An exposed valine on a β-strand, with a leucine beside it and an acidic helix nearby, marked the binding site on the target, a bacterial fatty acid kinase subunit A-like middle domain-containing protein. The binder was a nanobody.

Target sequence: MIEYKFDTQLLIEGKNLSEDDINEYITKNIEGDCLLAVGDEELIKIHFHTNTPWKVVEYCASLGEIYDIVIENMERQANGLKG

Starting nanobody: EVQLVESGGGVVQPGGSLRLSCAASGFTFSSYLMYWYRQAAGIERELIATITKSGKANYVDSVKGRFTISRDNSENTMYLQMNSLRAEDTGLYYCARLKGVRTMEFYWGQGTLVTVSS

Predicted starting complex, target first:
């Protein structure tokens, strides 16, 4: 059984983005696993497994322009369904 | 030329420890977030730990409390201390550096094999 159902990925484009700040916020405030928040001060890629993908999207939208947003339900995919 | 060379893998009993090293060259090591991934036979590579430029570490749940990622910027080397090893930790361990943020492409090392068996 998959503990965190949604594979949540997106890009953040902005200014003065901080990998450290983003990693800290998500780790402290959003339950999940497999966090990958990487890039530079202008472009950050997010990957996170969570049951609350909307919290990730909301937070990231507060930091800059978000795009290439993909949310896939891994529990459905593991059962042979569209995620 | 970006090069990443893993070492320190081997055969160990359950409950044992290993320390992996990743020697980096061809880029300014201190300027990059670094990664450890692993791959068991028949499974996709999985992220296990990251370390930021400033040394802040993140771990996947399956290794939290057992593995410690660290870096020595003066030696251009990243480490993975693996304690309380289990059979499911068996696999090929790769260090990685991000090549392209938009595509999530990585430079990869060759991997170092960790086998946990009695």
């Amino acid at each position: 059984m998959i503990e965190y159902k949604f594979d949540t990925q997106l890009l953040i484009e902005g200014k003065n983005l901080s990998e450290d700040d983003i990693n800290e916020y998500i780790t402290k405030n959003i339950e999940g696993d497999c966090l990958l928040a990487v890039g530079d001060e202008e472009l950050i890629k997010i990957h996170f497994h969570t049951n609350t993908p909307w919290k990730v999207v909301e937070y990231c939208a507060s930091l800059g322009e978000i795009y290439d947003i993909v949310i896939e339900n891994m529990e459905r995919q593991a059962n042979g369904l569209k995620g | 030329e970006v090069q990443l060379v893993e070492s320190g893998g081997g055969v160990v009993q359950p409950g044992g420890s290993l320390r992996l090293s990743c020697a980096a060259s061809g880029f300014t090591f201190s300027s990059y977030l670094m990664y450890w991934y692993r791959q068991a036979a028949g499974i996709e590579r999985e992220l296990i730990a990251t370390i930021t430029k400033s040394g802040k570490a993140n771990y996947v749940d399956s290794v939290k409390g057992r593995f410690t990622i660290s870096r020595d910027n003066s030696e251009n080397t990243m480490y993975l201390q693996m304690n309380s090893l289990r059979a499911e930790d068996t696999g090929l361990y790769y260090c990685a550096r991000l090549k392209g943020v938009r595509t999530m492409e990585f430079y990869w090392g060759q991997g170092t094999l960790v086998t946990v068996s009695s």

All structures and outcomes were computed rather than measured, with each variant judged by how a model rated its predicted interface. Numbering runs sequentially along each chain and follows no antibody scheme.

At the start, that valine, target Val38, lay against binder Leu33 and Tyr35 from CDR1 and Leu98 and Met104 from CDR3. CDR2 faced the target helix bearing Glu19, Asp20, Asn23, Glu24 and Thr27. Each round mutated the parent, meaning the best nanobody so far.

## Round 1: position 58

Asn58→Tyr ranked higher than the starting design and became the parent. The asparagine had hydrogen-bonded to target Asn23 and Thr27, whereas the tyrosine packed against both and against Glu24. Covering more of the helix with a ring probably outweighed the lost polar contacts, which included a hydrogen bond from binder Thr52 to target Asp20.

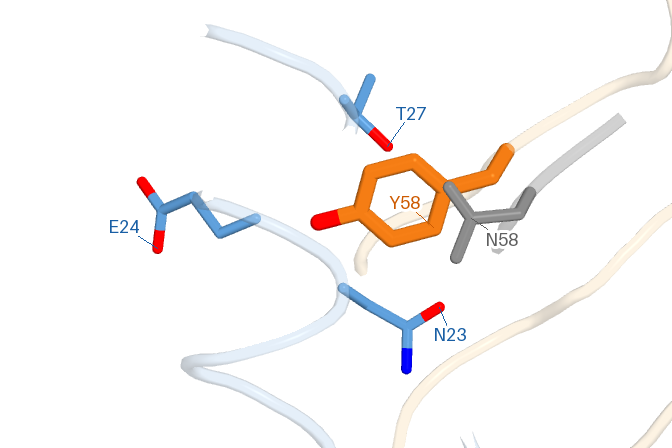
Asn58→Tyr, with the old side chain gray, the new one orange, and target Asn23, Glu24 and Thr27 blue. Each close-up shows one of several predicted models, with close polar atoms joined by dashes; the discussion ignores those that don't recur across predictions.

## Round 2: position 33

Leu33→Tyr came out far ahead in the prediction and was carried forward. The tyrosine kept leucine's contact with target Glu19 and added hydrogen bonds to the side chain and backbone of Asp20. A residue able both to pack and to donate a hydrogen bond seemed well suited to this acidic edge of the site.

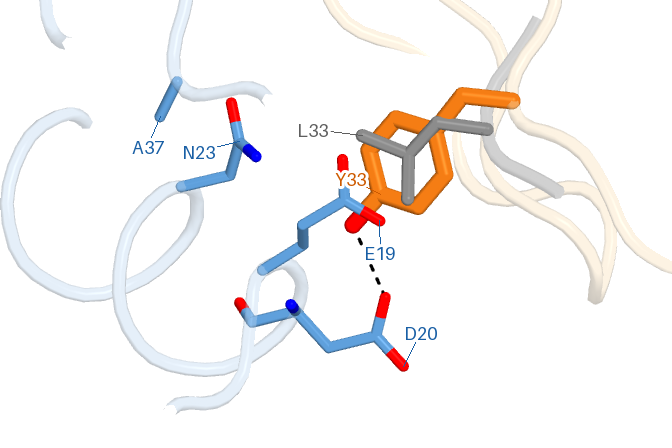
Leu33→Tyr beside target Glu19, Asp20, Asn23 and Ala37.

## Round 3: position 52

Thr52→Gln ranked far lower and was dropped. Threonine had only grazed target Asp20, and glutamine did little more at Asp20 and Asn23. Binder Tyr33 gained hydrogen bonds to the helix, while binder Met104 lost its packing against target Val38. The longer side chain may have disturbed the fit, though its own contacts did not explain so large a fall.

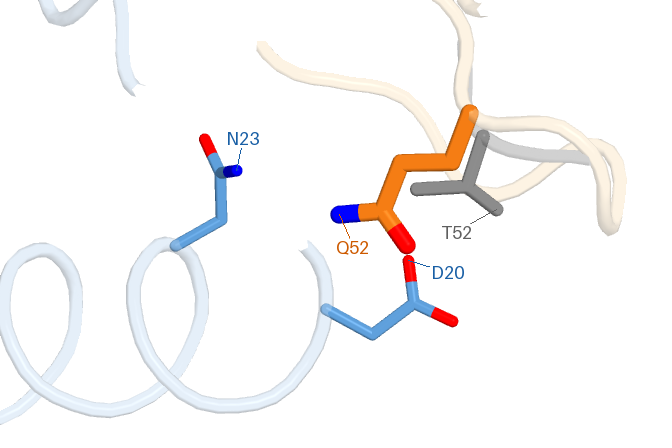
Thr52→Gln near target Asp20 and Asn23.

## Round 4: CDR1 and CDR3

Tyr35→Val/Leu98→Ile/Val101→Ile/Met104→Leu was predicted to be beneficial, and this variant became the parent. Binder Val35 only brushed target Leu36, where tyrosine had covered Leu36 and Val38. Ile98 stayed on target Val38, Ile101 kept target Gly39 and Leu43, and Leu104 kept target Lys45 and His47, although the last two replacements shed other contacts.

Meanwhile, binder Tyr33 exchanged its bonds to target Asp20 for packing against Leu36 and Ala37 and a hydrogen bond to the Ala37 backbone. The smaller residue at binder position 35 may have made room for it, but no single mutation could be credited.

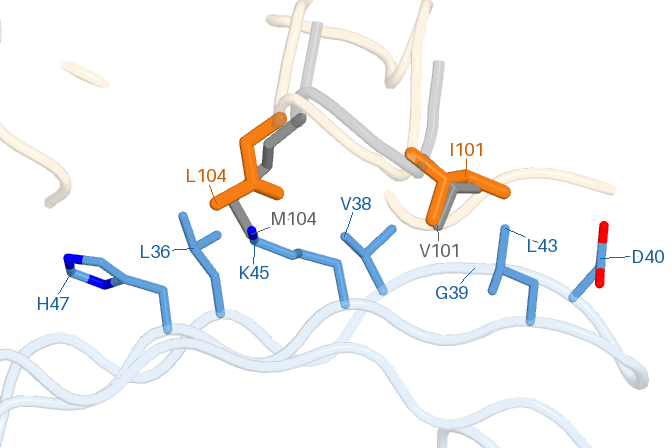
Val101→Ile/Met104→Leu with target Leu36, Val38, Gly39, Leu43, Lys45 and His47.

## Round 5: all three loops

Tyr33→Phe/Thr52→Asn/Arg102→Ile/Leu104→Val fell far behind the parent in the prediction. Lacking a hydroxyl, Phe33 made no bond to the target Ala37 backbone, while Asn52 preserved the bond to target Asp20 that Thr52 had regained in this parent. Ile102 lost target Leu43 and Tyr67, and Val104 lost target His47. Binder Tyr58 also shifted toward target Cys34, so the damage may have been spread across the interface.

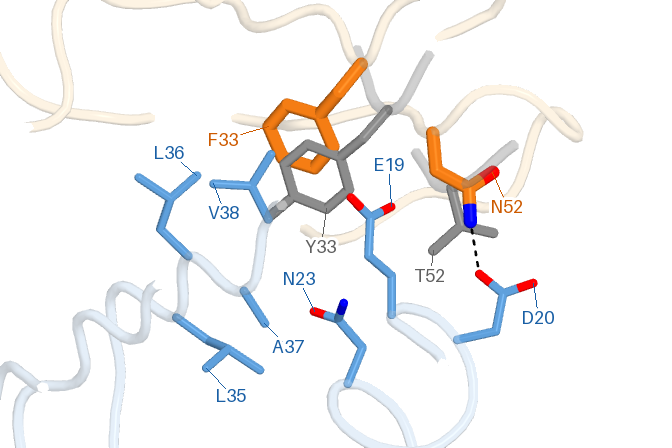
Tyr33→Phe/Thr52→Asn with target Glu19, Asp20, Leu36, Ala37 and Val38.

## Round 6: positions 32, 33, 53 and 101

Tyr32→His/Tyr33→Ile/Lys53→Arg/Ile101→Val ranked lower. Position 32 had no stable contact before or after, and Ile33 retained only target Val38 from tyrosine's broad footprint. Arg53 formed a salt bridge with target Glu19 and Val101 added target Lys45, but binder Tyr58 stopped packing against target Glu24. The gains apparently fell short of the losses, with no one cause isolated.

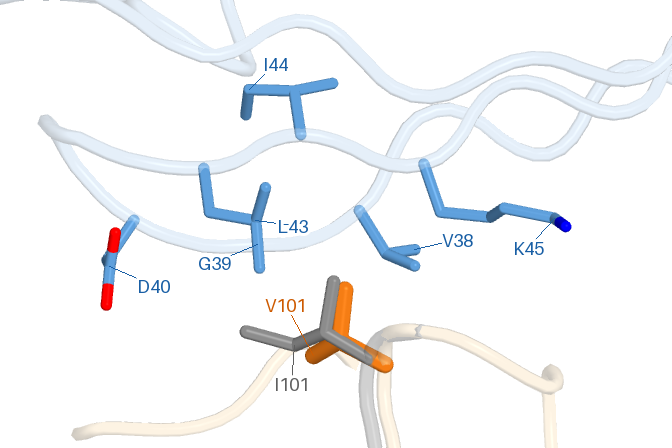
Ile101→Val among target Gly39, Leu43 and Lys45.

## Round 7: positions 33, 53, 57 and 101

Tyr33→Asp/Lys53→Arg/Ala57→Thr/Ile101→Val was predicted to be neutral, so the parent stayed. Asp33 gave up the ring's packing and put a negative charge near target Glu19. Arg53 paired with that glutamate and bonded to the target Gly39 backbone, which may have compensated. Position 57 stayed clear of the interface, and Val101 again reached target Lys45.

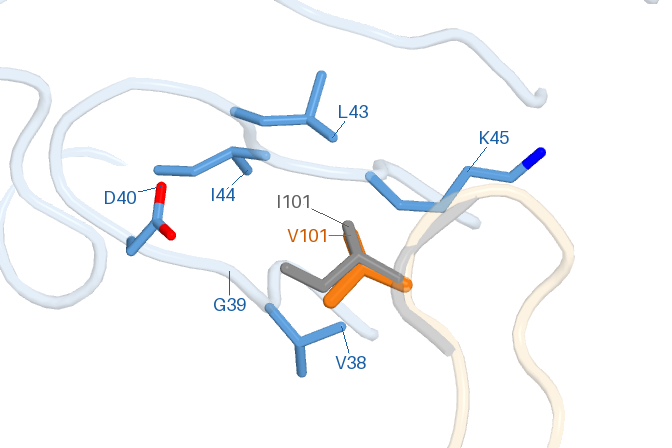
Ile101→Val beside target Val38, Gly39, Leu43 and Lys45.

## Round 8: CDR2 and position 102

The prediction put Ser54→Tyr/Lys56→Arg/Tyr59→Asn/Arg102→Ile behind the parent. Tyr54 replaced a hydrogen bond to target Asp20 with packing, Arg56 lay along the helix, and Asn59 made no lasting contact. Ile102 lost arginine's hydrogen bonds to target Lys45 and Tyr67. Binder Tyr58 also left target Asn23 and Glu24, and these losses plausibly outweighed a new salt bridge from binder Lys53 to target Glu41.

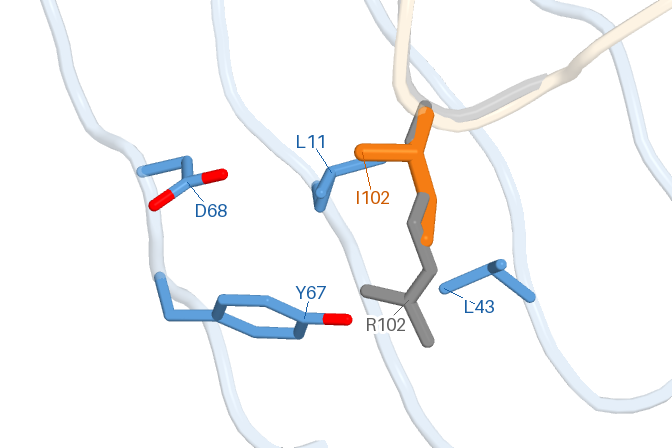
Arg102→Ile with target Leu11, Leu43, Tyr67 and Asp68.

## Round 9: positions 33, 54, 58 and 101

Tyr33→Ile/Ser54→His/Tyr58→Ser/Ile101→His was predicted to be strongly deleterious. The model could not place this nanobody reliably, so its contacts could not be interpreted. In the parent, these positions had engaged both the target's helix and its strands, and changing them together may have removed too much support.

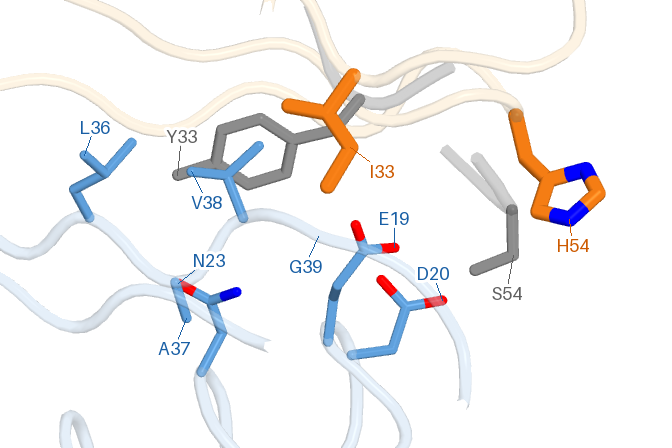
Tyr33→Ile/Ser54→His with target Glu19, Asp20, Leu36, Ala37 and Val38.

## Round 10: position 102

Arg102→Met ranked level with the parent and was not adopted. Methionine kept the packing against target Leu11 and the bond from its own backbone to target Lys45. It lost target Leu43 and rested against Tyr67 instead of hydrogen-bonding to it. This suggested that a long, flexible side chain could serve here without a positive charge.

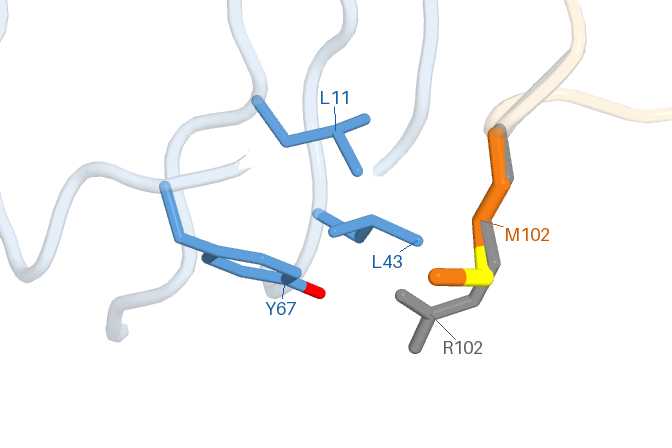
Arg102→Met beside target Leu11, Leu43 and Tyr67.

## Round 11: position 58

Tyr58→Asp came out behind in the prediction. Aspartate hydrogen-bonded to target Thr27 but gave up the ring's packing along the helix and its bond to Glu24. A short, negative side chain was probably a poor match for this acidic surface, even though binder Lys56 gained a salt bridge to target Glu24.

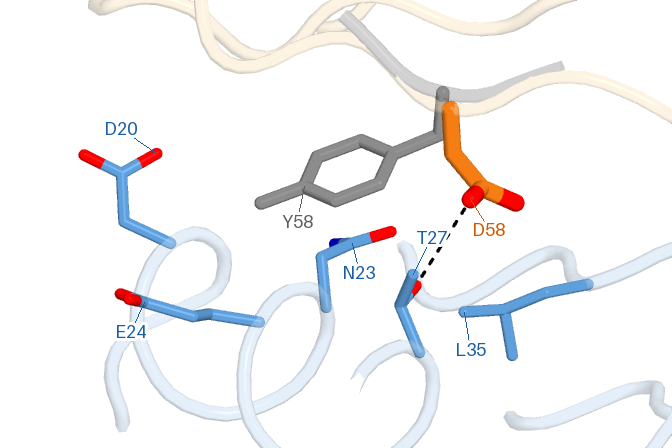
Tyr58→Asp facing target Asn23, Glu24 and Thr27.

## Round 12: position 101

On its own, Ile101→Val left the ranking essentially unchanged, and the parent was retained. Both side chains packed against target Gly39 and Leu43, so isoleucine's extra carbon appeared to add little. This also made the valine an unlikely cause of the decline in round 6.

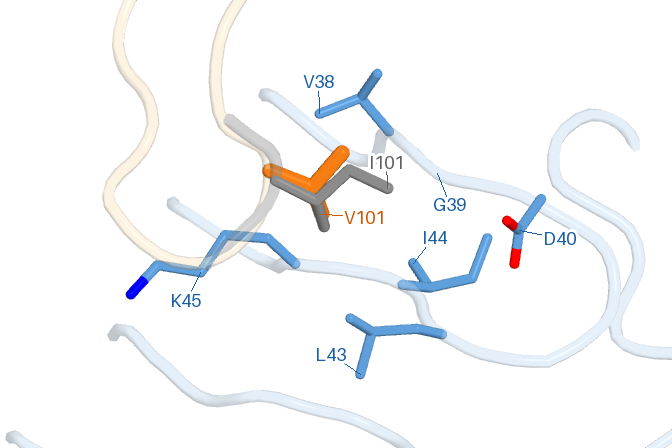
Ile101→Val next to target Gly39 and Leu43.

## Round 13: position 98

Ile98→Arg ranked far below the parent. Arginine still touched target Val38 and extended to Lys45, while binder Arg102 lost its packing against target Leu11 and its backbone bond to Lys45. Placing a long, positive side chain on a hydrophobic patch beside a lysine was probably costly and may have unsettled CDR3.

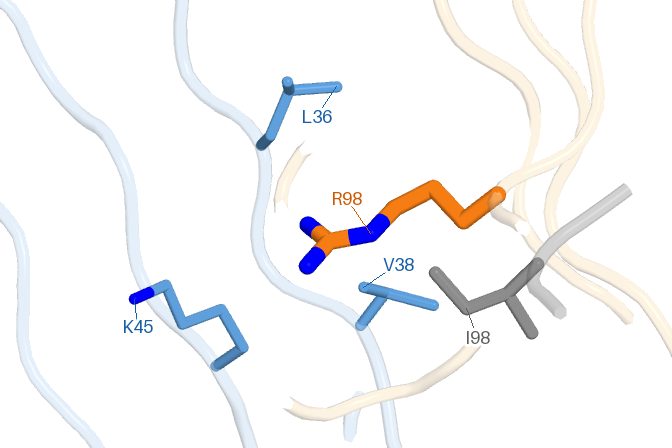
Ile98→Arg with target Leu36, Val38 and Lys45.

## Round 14: CDR2 and position 101

Ser54→Thr/Tyr58→Asp/Tyr59→Lys/Ile101→Met finished far behind in the prediction. Thr54 kept the bond to target Asp20 and position 59 remained peripheral, but Asp58 scarcely reached the helix. Met101 traded target Gly39 for Ile44 and Lys45, and neighbouring binder Arg102 lost target Leu11 and Tyr67. Asp58 had been unfavorable alone, and the larger fall here suggested an added cost from the other mutations.

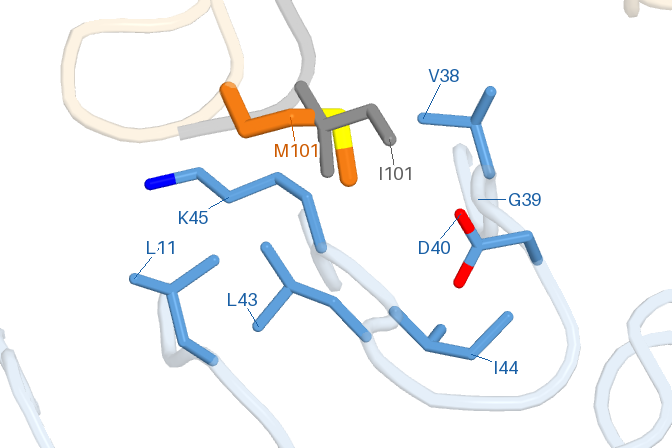
Ile101→Met among target Leu11, Gly39, Leu43, Ile44 and Lys45.

## Round 15: positions 31, 33, 56 and 101

Ser31→Asp/Tyr33→Ile/Lys56→Gly/Ile101→Val was predicted to be neutral and was not kept. Positions 31 and 56 had little or no contact in either form. Ile33 packed against target Glu19 and Val38 but lost Leu36 and Ala37, while Val101 added target Lys45. Isoleucine at binder position 33 was thus tolerated in this setting and could not simply be blamed for rounds 6 and 9.

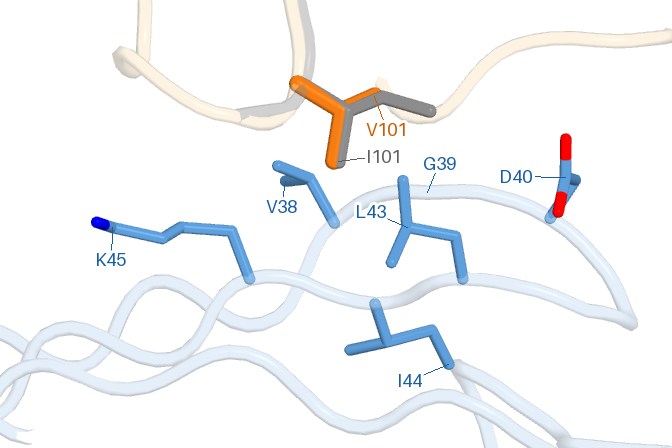
Ile101→Val with target Gly39, Leu43, Ile44 and Lys45.

## Round 16: position 33

Tyr33→Asp alone ranked about the same as the parent, which stayed in place. The ring's packing and its bond to target Ala37 disappeared, and the carboxylate sat near target Glu19. Binder Lys53, however, gained a salt bridge to that glutamate and a bond to the target Gly39 backbone. As in round 7, a basic residue at position 53 may have made up the difference.

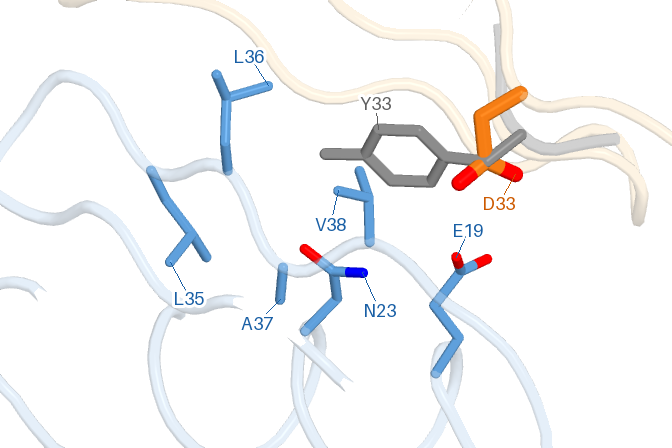
Tyr33→Asp near target Glu19, Leu36, Ala37 and Val38.

## Round 17: position 58

Tyr58→Leu was predicted to be deleterious. Leucine packed against target Asn23, Thr27 and Leu35 but lost the packing and hydrogen bond at Glu24, which paired with binder Lys56 instead. Hydrophobic bulk alone seemed unable to replace tyrosine's flat ring and hydroxyl.

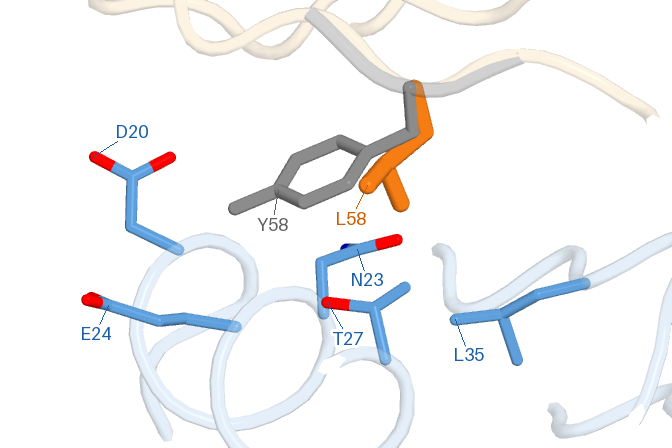
Tyr58→Leu with target Asn23, Glu24, Thr27 and Leu35.

## The top-ranked design

The round 4 variant was the best overall. It carried Leu33→Tyr/Tyr35→Val/Asn58→Tyr/Leu98→Ile/Val101→Ile/Met104→Leu, ranked far higher than the start, and had a confidently predicted interface.

Final nanobody: EVQLVESGGGVVQPGGSLRLSCAASGFTFSSYYMVWYRQAAGIERELIATITKSGKAYYVDSVKGRFTISRDNSENTMYLQMNSLRAEDTGLYYCARIKGIRTLEFYWGQGTLVTVSS

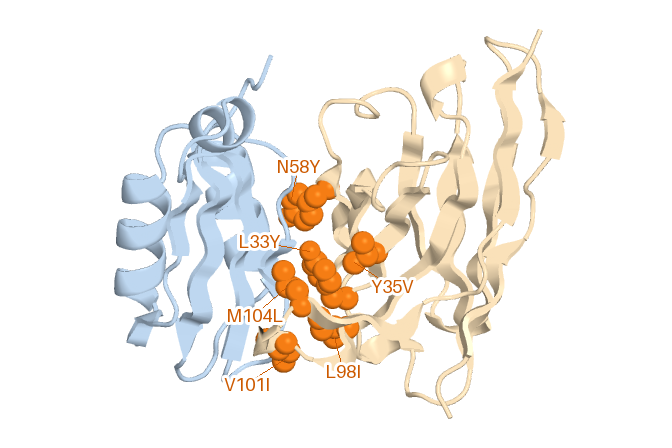
The whole final complex, with the target pale blue, the binder pale orange and side chains that differ from the start as orange spheres.

## What the predictions favored

Along the target helix, the predictions favored tyrosine at binder position 58, where it outranked asparagine, aspartate and leucine. Small polar residues at binder positions 52 and 54 supplied hydrogen bonds to target Asp20. Tyrosine at binder position 33 was far ahead of leucine in an early parent, yet aspartate later matched it, possibly with help from binder Lys53, and isoleucine was tolerated in one combination.

Over the strands, the favored binder surface was mostly aliphatic: Ile98 on target Val38, isoleucine or valine at 101 against target Gly39 and Leu43, and Leu104 beside target Lys45 and His47. Binder position 102 accepted arginine or methionine, both long enough to span target Leu11 and Tyr67.

The clearest things to avoid were arginine at 98, glutamine at 52 and loss of the tyrosine at 58. Isoleucine at 102 appeared only in lower-ranked combinations, so it remained suspect, though untested alone.